The binder covered a surface of a bacterial avidin family protein made up of exposed strands, neighboring loops and a pocket lined with aromatic side chains. Every structure here was modeled, so each effect on binding should be read as a prediction rather than a measurement.

Target sequence: MGWVGRWKNQYGSVLNVTEDADGRIAGTFKTALLESGFYGTEIAVCGTHLGHCISFAFTASTAGGDLLCSYSGLLRGDRLNTVWHVISDGQLDPEARITERAWPHAVTTNADTFLREP

Starting minibinder, 70 residues: SDEQAREIMEFIQESMAELTELHDDPDVSFAEIDEAVEERNERLEEMKEEFMENSDIPADEIFANSQLVP

The predicted pose of the binder on its target:
Amino acid sequence: MGWVGRWKNQYGSVLNVTEDADGRIAGTFKTALLESGFYGTEIAVCGTHLGHCISFAFTASTAGGDLLCSYSGLLRGDRLNTVWHVISDGQLDPEARITERAWPHAVTTNADTFLREP
Amino acid sequence: SDEQAREIMEFIQESMAELTELHDDPDVSFAEIDEAVEERNERLEEMKEEFMENSDIPADEIFANSQLVP
Repeated sequence: MGWVGRWKNQYGSVLNVTEDADGRIAGTFKTALLESGFYGTEIAVCGTHLGHCISFAFTASTAGGDLLCSYSGLLRGDRLNTVWHVISDGQLDPEARITERAWPHAVTTNADTFLREP
Repeated sequence: SDEQAREIMEFIQESMAELTELHDDPDVSFAEIDEAVEERNERLEEMKEEFMENSDIPADEIFANSQLVP
């Protein structure tokens, strides 16, 4: 069984894998979280996999700077358990200028679980 | 106001926990999850609009940490 399909995380966000060949995937990610800097569009995703291990990533440009999100995950049964990291290249100040983030504050990480939709 | 900003952040955190509970419930369909997400986002939009009408705090401060969640 391949990775092609729609994968929904615990917040309703969708990873839509449309291509799976030669250990690589392509598709889109669409966050369901209105408050997310990634919200609004289907974002192009690329990634790689071997066995039950997968990784994929995508980017967005926002008013507060550029963002990159990367996922690493392990498929067990029906559940794709992941950890993600968001790297943020900037932040807005009160004057609406983009300023640099100190490195410890440029990384946000947490975990998602995806289930494949029928 | 500071109280409104706090209420919005609490709503975000509480609604994310509720969505996670739906995700873990085998009796809940994906269509029901989609409906819950839509309702959550509609309510959040209303809270943001009320905040912008009644506050001197820039709107980007409400979502500063939430912007960094995919």

The binder's first two helices lay across the target's Lys8 to Tyr11 and Ala32 to Glu35 segments. A short tail after the third helix reached the pocket around target Trp84. This design was the initial reference, and a mutant took over that role only if it was predicted to bind better.

## Mutant 1

The replacement was phenylalanine 30 to arginine in helix 2, where the ring had rested against target Lys8, Glu117 and Pro118. Predicted affinity fell. Arg30 only grazed the target from Leu115 to Pro118, suggesting that a positive charge near Glu117 could not make up for the lost ring packing.

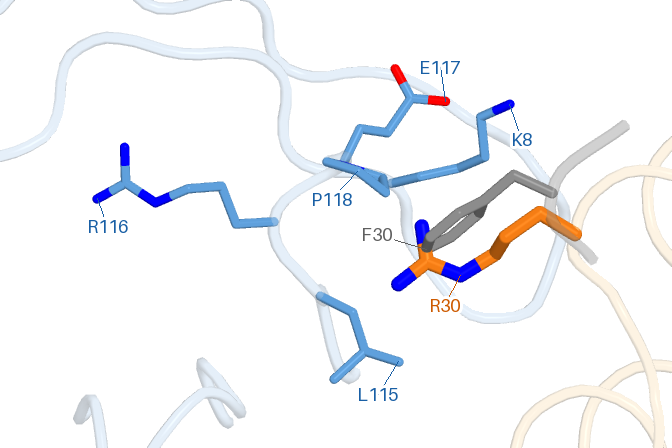
Phenylalanine 30 to arginine, with the old side chain gray, the new one orange, and target residues including Lys8, Glu117 and Pro118 blue. Dashes in these pictures mark polar contacts in a single prediction; a bond that most other predictions lack is treated as absent in the text.

## Mutant 2

Glutamine 67 to alanine, at the end of helix 3, was paired with valine 69 to tryptophan in the tail. Their backbones had hydrogen-bonded to target Gly37 and Ser36, respectively, and the valine had touched Leu33 and Trp84. The calculation showed no clear preference, and the reference stayed. Both bonds survived, probably because they needed no particular side chain, while Trp69 met target Tyr11, Trp84 and Asn110.

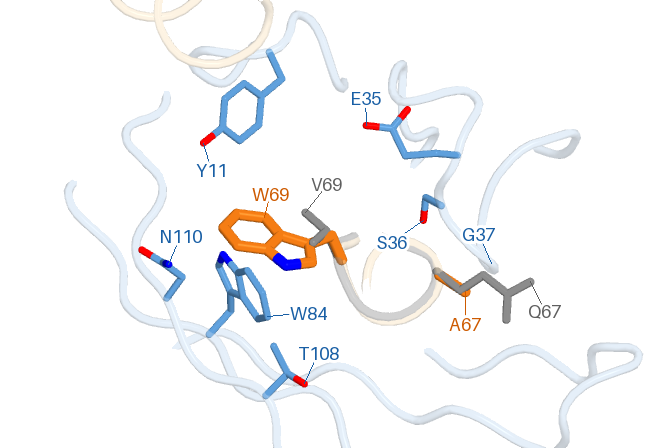
Valine 69 to tryptophan and glutamine 67 to alanine, with target Tyr11, Ser36, Gly37, Trp84 and Asn110.

## Mutant 3

This mutant combined methionine 16 to glutamate in helix 1 with aspartate 34 to glutamate in helix 2. Met16 had contacted target Tyr11 and Leu33, and Asp34 had formed a salt bridge with target Lys8. The pair was computed to be unfavorable. Glu34 kept the bridge, but Glu16 lost Leu33 and sat near target Glu35. Repulsion there was a plausible cause, though neither replacement was tested alone.

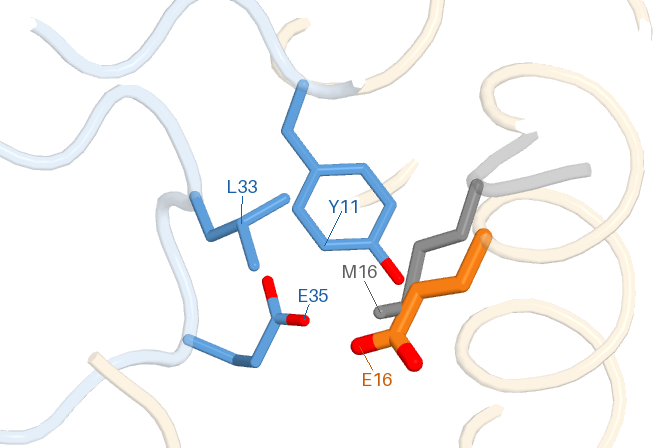
Methionine 16 to glutamate beside target Tyr11, Leu33 and Glu35.

## Mutant 4

Proline 70 to phenylalanine altered the tip of the tail, which had nestled among target Phe29, Phe38, Phe58, Cys69, Tyr71 and Trp84. By the model, the mutant was less likely to bind. Phe70 gained target Val86 and bonded through its backbone to Asn9 and Ser13, but lost Phe58 and Tyr71. Binder Gln67 also lost its bond to target Gly37, so the larger ring probably displaced the tail.

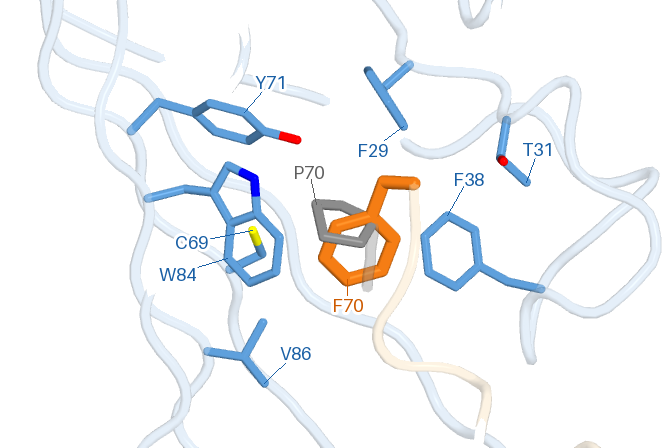
Proline 70 to phenylalanine among target Phe29, Phe38, Tyr71, Trp84 and Val86.

## Mutant 5

In helix 1, leucine 19 to tyrosine changed a residue that had leaned on target Tyr11. The calculation disfavored it. Tyr19 still touched Tyr11, but binder Thr20 lost contact with target Gln10, perhaps because the bulkier ring shifted the helix.

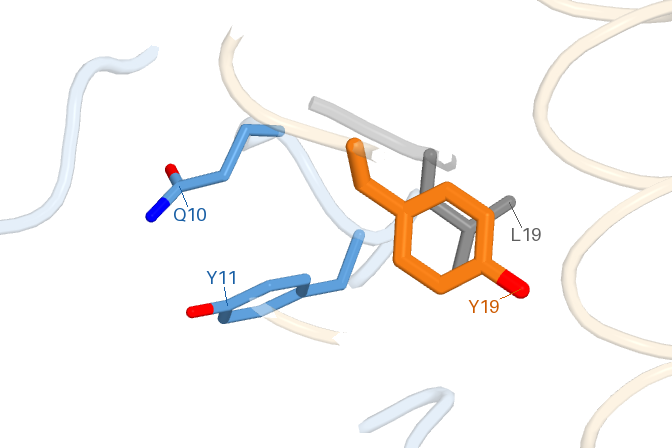
Leucine 19 to tyrosine beside target Gln10 and Tyr11.

## Mutant 6

Aspartate 24 to tryptophan in helix 1 accompanied asparagine 41 to leucine in helix 2. Asp24 had only brushed target Arg79, whereas Asn41 had hydrogen-bonded to the backbone of target Ala32 and Leu34. Predicted affinity fell sharply, and the binder could not be placed reliably. A leucine side chain cannot make those bonds, which may have mattered, but the tryptophan could also have contributed.

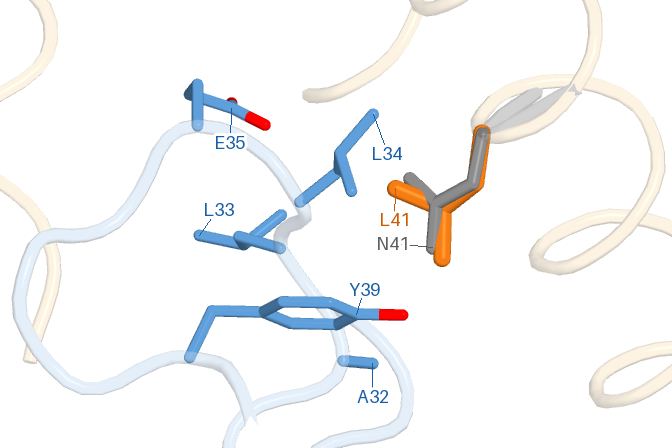
Asparagine 41 to leucine, overlaid on the reference pose, with target Ala32, Leu34 and Glu35.

## Mutant 7

Methionine 16 to leucine changed the helix 1 side chain lying against target Tyr11 and Leu33. It was computed to be unfavorable. Leu16 kept both partners, so the contacts did not explain the result.

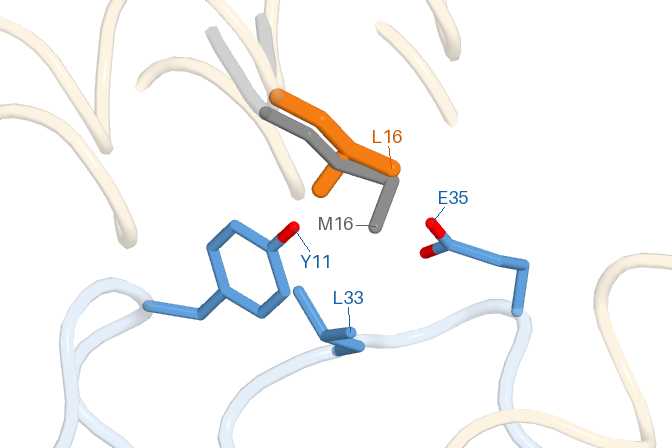
Methionine 16 to leucine with target Tyr11, Leu33 and Glu35.

## Mutant 8

In helix 2, valine 37 to tyrosine replaced a small side chain resting on target Ala32. The calculation strongly disfavored this mutant. Tyr37 kept Ala32 and also reached target Gly12. The space between helix and target was probably too narrow to hold a ring comfortably, despite the added contact.

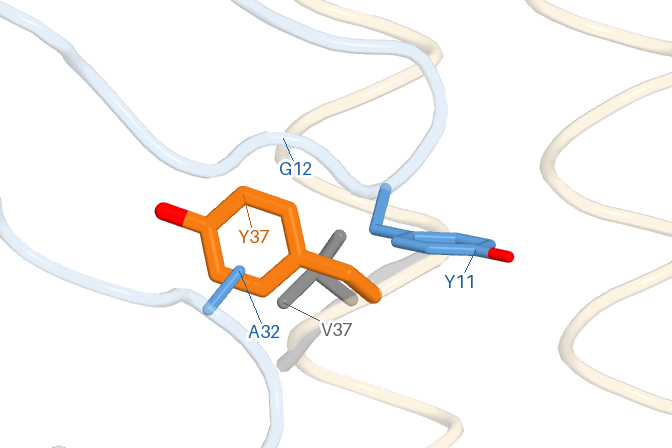
Valine 37 to tyrosine near target Tyr11, Gly12 and Ala32.

## Mutant 9

Helix 3 received phenylalanine 63 to glutamate and glutamine 67 to lysine. Phe63 had made no lasting contact with the target, and Gln67 had shared a backbone hydrogen bond with target Gly37. Predicted affinity fell. That bond persisted and Glu63 found no partner, while binder Pro70 lost target Phe38 and Phe58. An indirect effect on the tail's seating was possible, from either replacement.

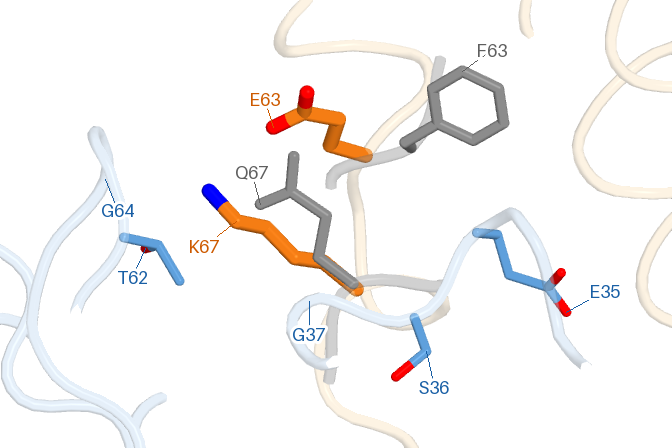
Glutamine 67 to lysine and phenylalanine 63 to glutamate, with target Glu35, Ser36 and Gly37.

## Mutant 10

The replacement was histidine 23 to phenylalanine in helix 1. The histidine had touched target Asn9, Gln10 and Leu115 and hydrogen-bonded to the backbone of Thr113. Predicted affinity rose, and this mutant became the reference. Phe23 gave up the bond but kept the other contacts and packed against target Thr113 and Phe114. Filling this patch more fully seemed to outweigh the lost bond.

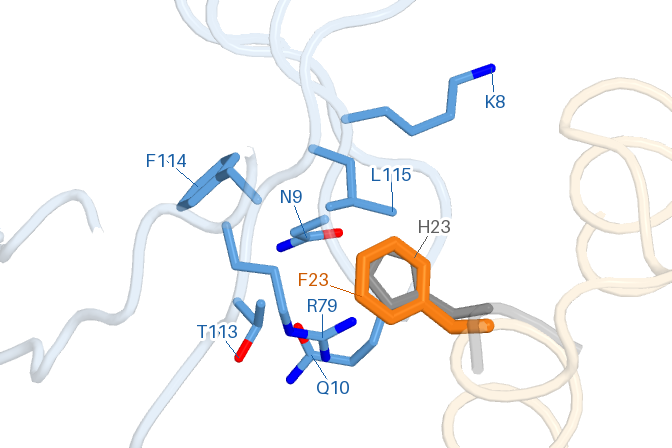
Histidine 23 to phenylalanine among target Asn9, Gln10, Thr113, Phe114 and Leu115.

## Mutant 11

Methionine 16 to arginine came with glutamate 61 to tyrosine in helix 3. In the reference, Met16 had touched target Tyr11, and Glu61 target Pro94. The calculation favored the pair, which joined Phe23 in a new reference. Arg16 kept Tyr11 and formed a salt bridge with target Glu35, while Tyr61 spread over target Leu92, Asp93 and Pro94. Charge pairing, broader packing or both could have accounted for the gain.

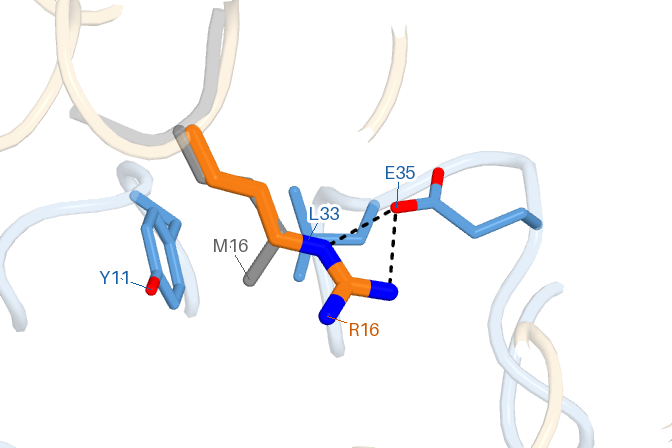
Methionine 16 to arginine beside target Tyr11, Leu33 and Glu35.

## Mutant 12

Isoleucine 33 to threonine changed a helix 2 residue in glancing contact with target Tyr11 and Gly12. By the model, binding became far less likely. Thr33 had no persistent target partner, and the tail lost contacts with target Leu33 and Phe58. The local contacts hardly explained so large an effect; isoleucine may have supported the binder's own hydrophobic core.

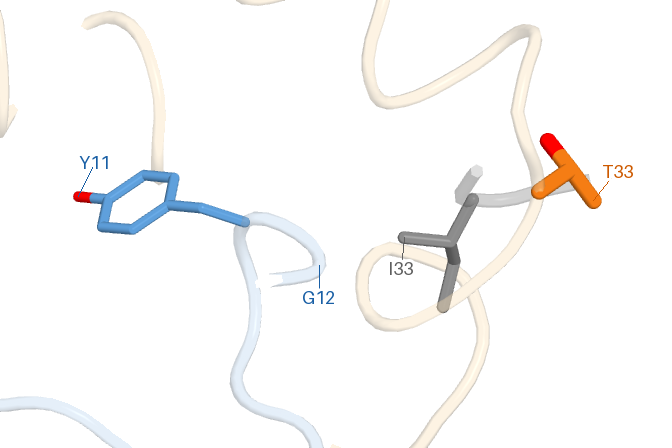
Isoleucine 33 to threonine near target Tyr11 and Gly12.

## Mutant 13

Phenylalanine 23 to asparagine was combined with proline 70 to glutamate. Phe23 had covered target Asn9, Gln10, Thr113 and Leu115, and Pro70 had occupied the aromatic pocket. The combination was computed to be highly unfavorable. Asn23 retained only Gln10. Glu70 kept target Trp84 but left the proline's other partners and lay near the negatively charged target Asp112. Lost packing at both sites and repulsion probably contributed, in unknown shares.

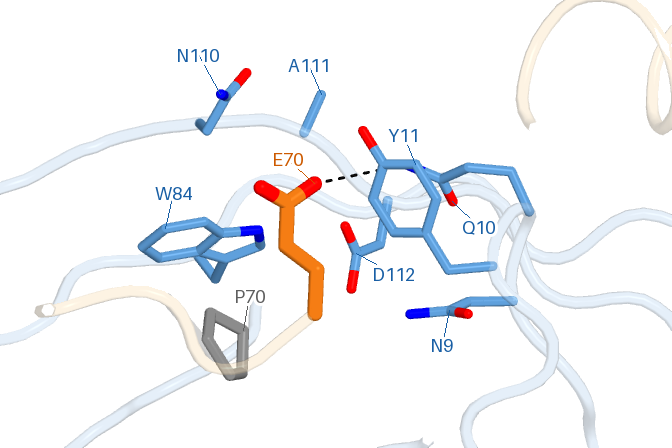
Proline 70 to glutamate with target Asn9, Tyr11, Trp84 and Asp112.

## Mutant 14

Helix 1 received arginine 16 to lysine and phenylalanine 23 to glutamine. The arginine had engaged target Tyr11 and Glu35, and the phenylalanine the patch around target Thr113. Predicted affinity was about unchanged, and the reference was kept. Lys16 lost the salt bridge but touched target Tyr11 and Leu33. Gln23 contacted target Gln10, Thr113 and Leu115 and bonded to the Thr113 backbone. These new interactions may have offset the losses.

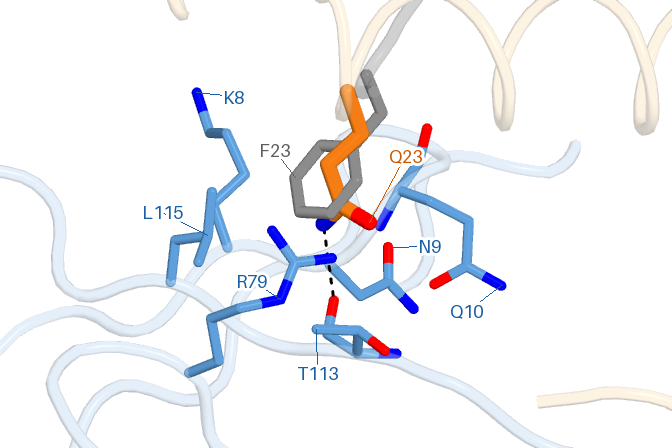
Phenylalanine 23 to glutamine among target Asn9, Gln10, Thr113 and Leu115.

## Mutant 15

In the tail, valine 69 to glutamine replaced a residue touching target Leu33, Ser36 and Trp84. The change was computed to be roughly neutral and was not carried forward. Gln69 kept Leu33, Trp84 and its backbone bond to Ser36. As with tryptophan earlier, the backbone appeared to matter more than the side chain.

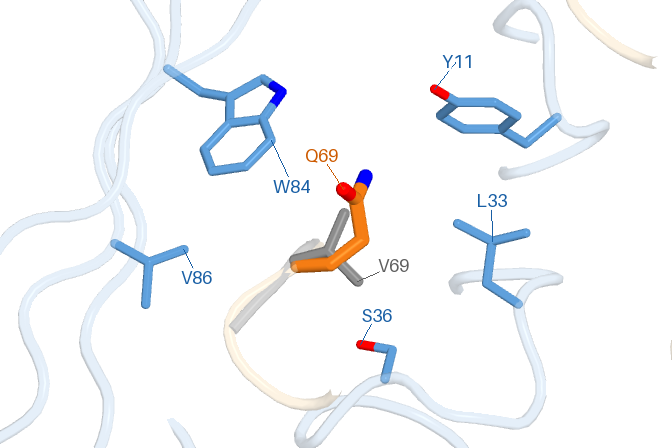
Valine 69 to glutamine with target Leu33, Ser36 and Trp84.

## Mutant 16

Asparagine 41 to aspartate changed the helix 2 amide that had bonded to the backbone of target Ala32 and Leu34. Predicted affinity fell. Asp41 kept the Leu34 bond, lost the one to Ala32 and brought negative charge near target Glu35. This loop probably called for a neutral hydrogen bond donor, which neither aspartate nor the earlier leucine supplied.

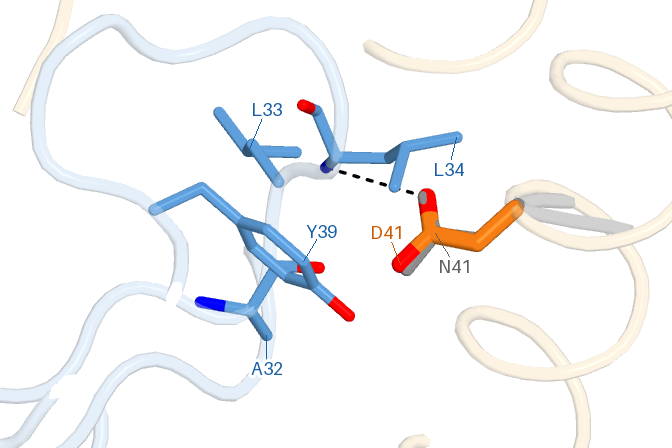
Asparagine 41 to aspartate beside target Ala32, Leu33 and Leu34.

## Mutant 17

Tyrosine 61 to glutamate was paired with leucine 68 to proline in the tail. Tyr61 had lain over target Leu92, Asp93 and Pro94, and Leu68 against target Val86. The calculation disfavored the pair. Glu61 made no stable target contact, while Pro68 touched target Val86 and Thr108. Losing the tyrosine's packing was a likely contributor, though proline might also have strained the tail.

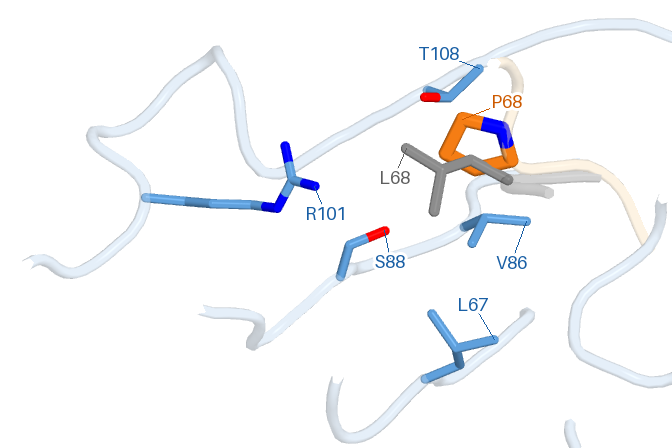
Leucine 68 to proline near target Val86, Ser88 and Thr108.

## The resulting design

The best design was mutant 11, carrying histidine 23 to phenylalanine, methionine 16 to arginine and glutamate 61 to tyrosine. The calculation favored it by a wide margin over the start and modeled its interface with confidence.

Final sequence: SDEQAREIMEFIQESRAELTELFDDPDVSFAEIDEAVEERNERLEEMKEEFMENSDIPADYIFANSQLVP

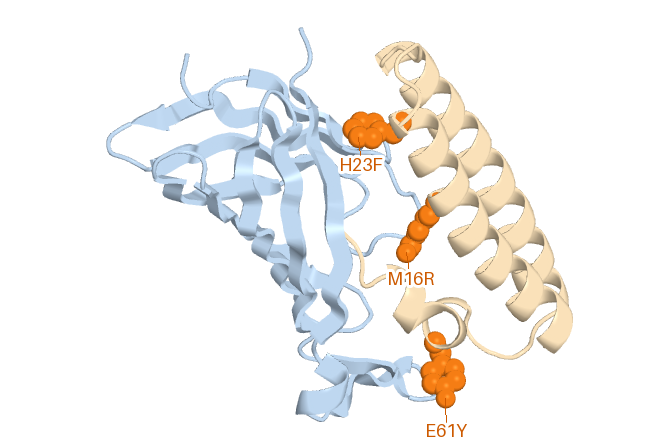
The whole final complex, with the target pale blue, the binder pale orange and the side chains that differ from the start as orange spheres.

On the binder's first helix, the predictions favored a side chain at position 23 that reached across target Gln10, Thr113 and Leu115. Phenylalanine there gave the only gain traced to a single replacement, although glutamine served comparably when paired with Lys16. Leu19 and a long, positive residue at 16 suited the surface around target Tyr11 and Glu35.

On the second helix, they favored aromatic Phe30, hydrophobic Ile33, compact Val37 and the neutral amide of Asn41. Farther along, the preferred binder had Tyr61 on target Leu92 to Pro94, backbone hydrogen bonds from positions 67 and 69, where side chains had some latitude, and small, nonpolar Pro70 in the aromatic pocket.

The predictions argued against bulky rings at binder positions 19, 37 and 70, and against new negative charges near target Glu35 or Asp112. They also advised caution in making hydrophobic binder residues such as Ile33 polar, even where these hardly met the target.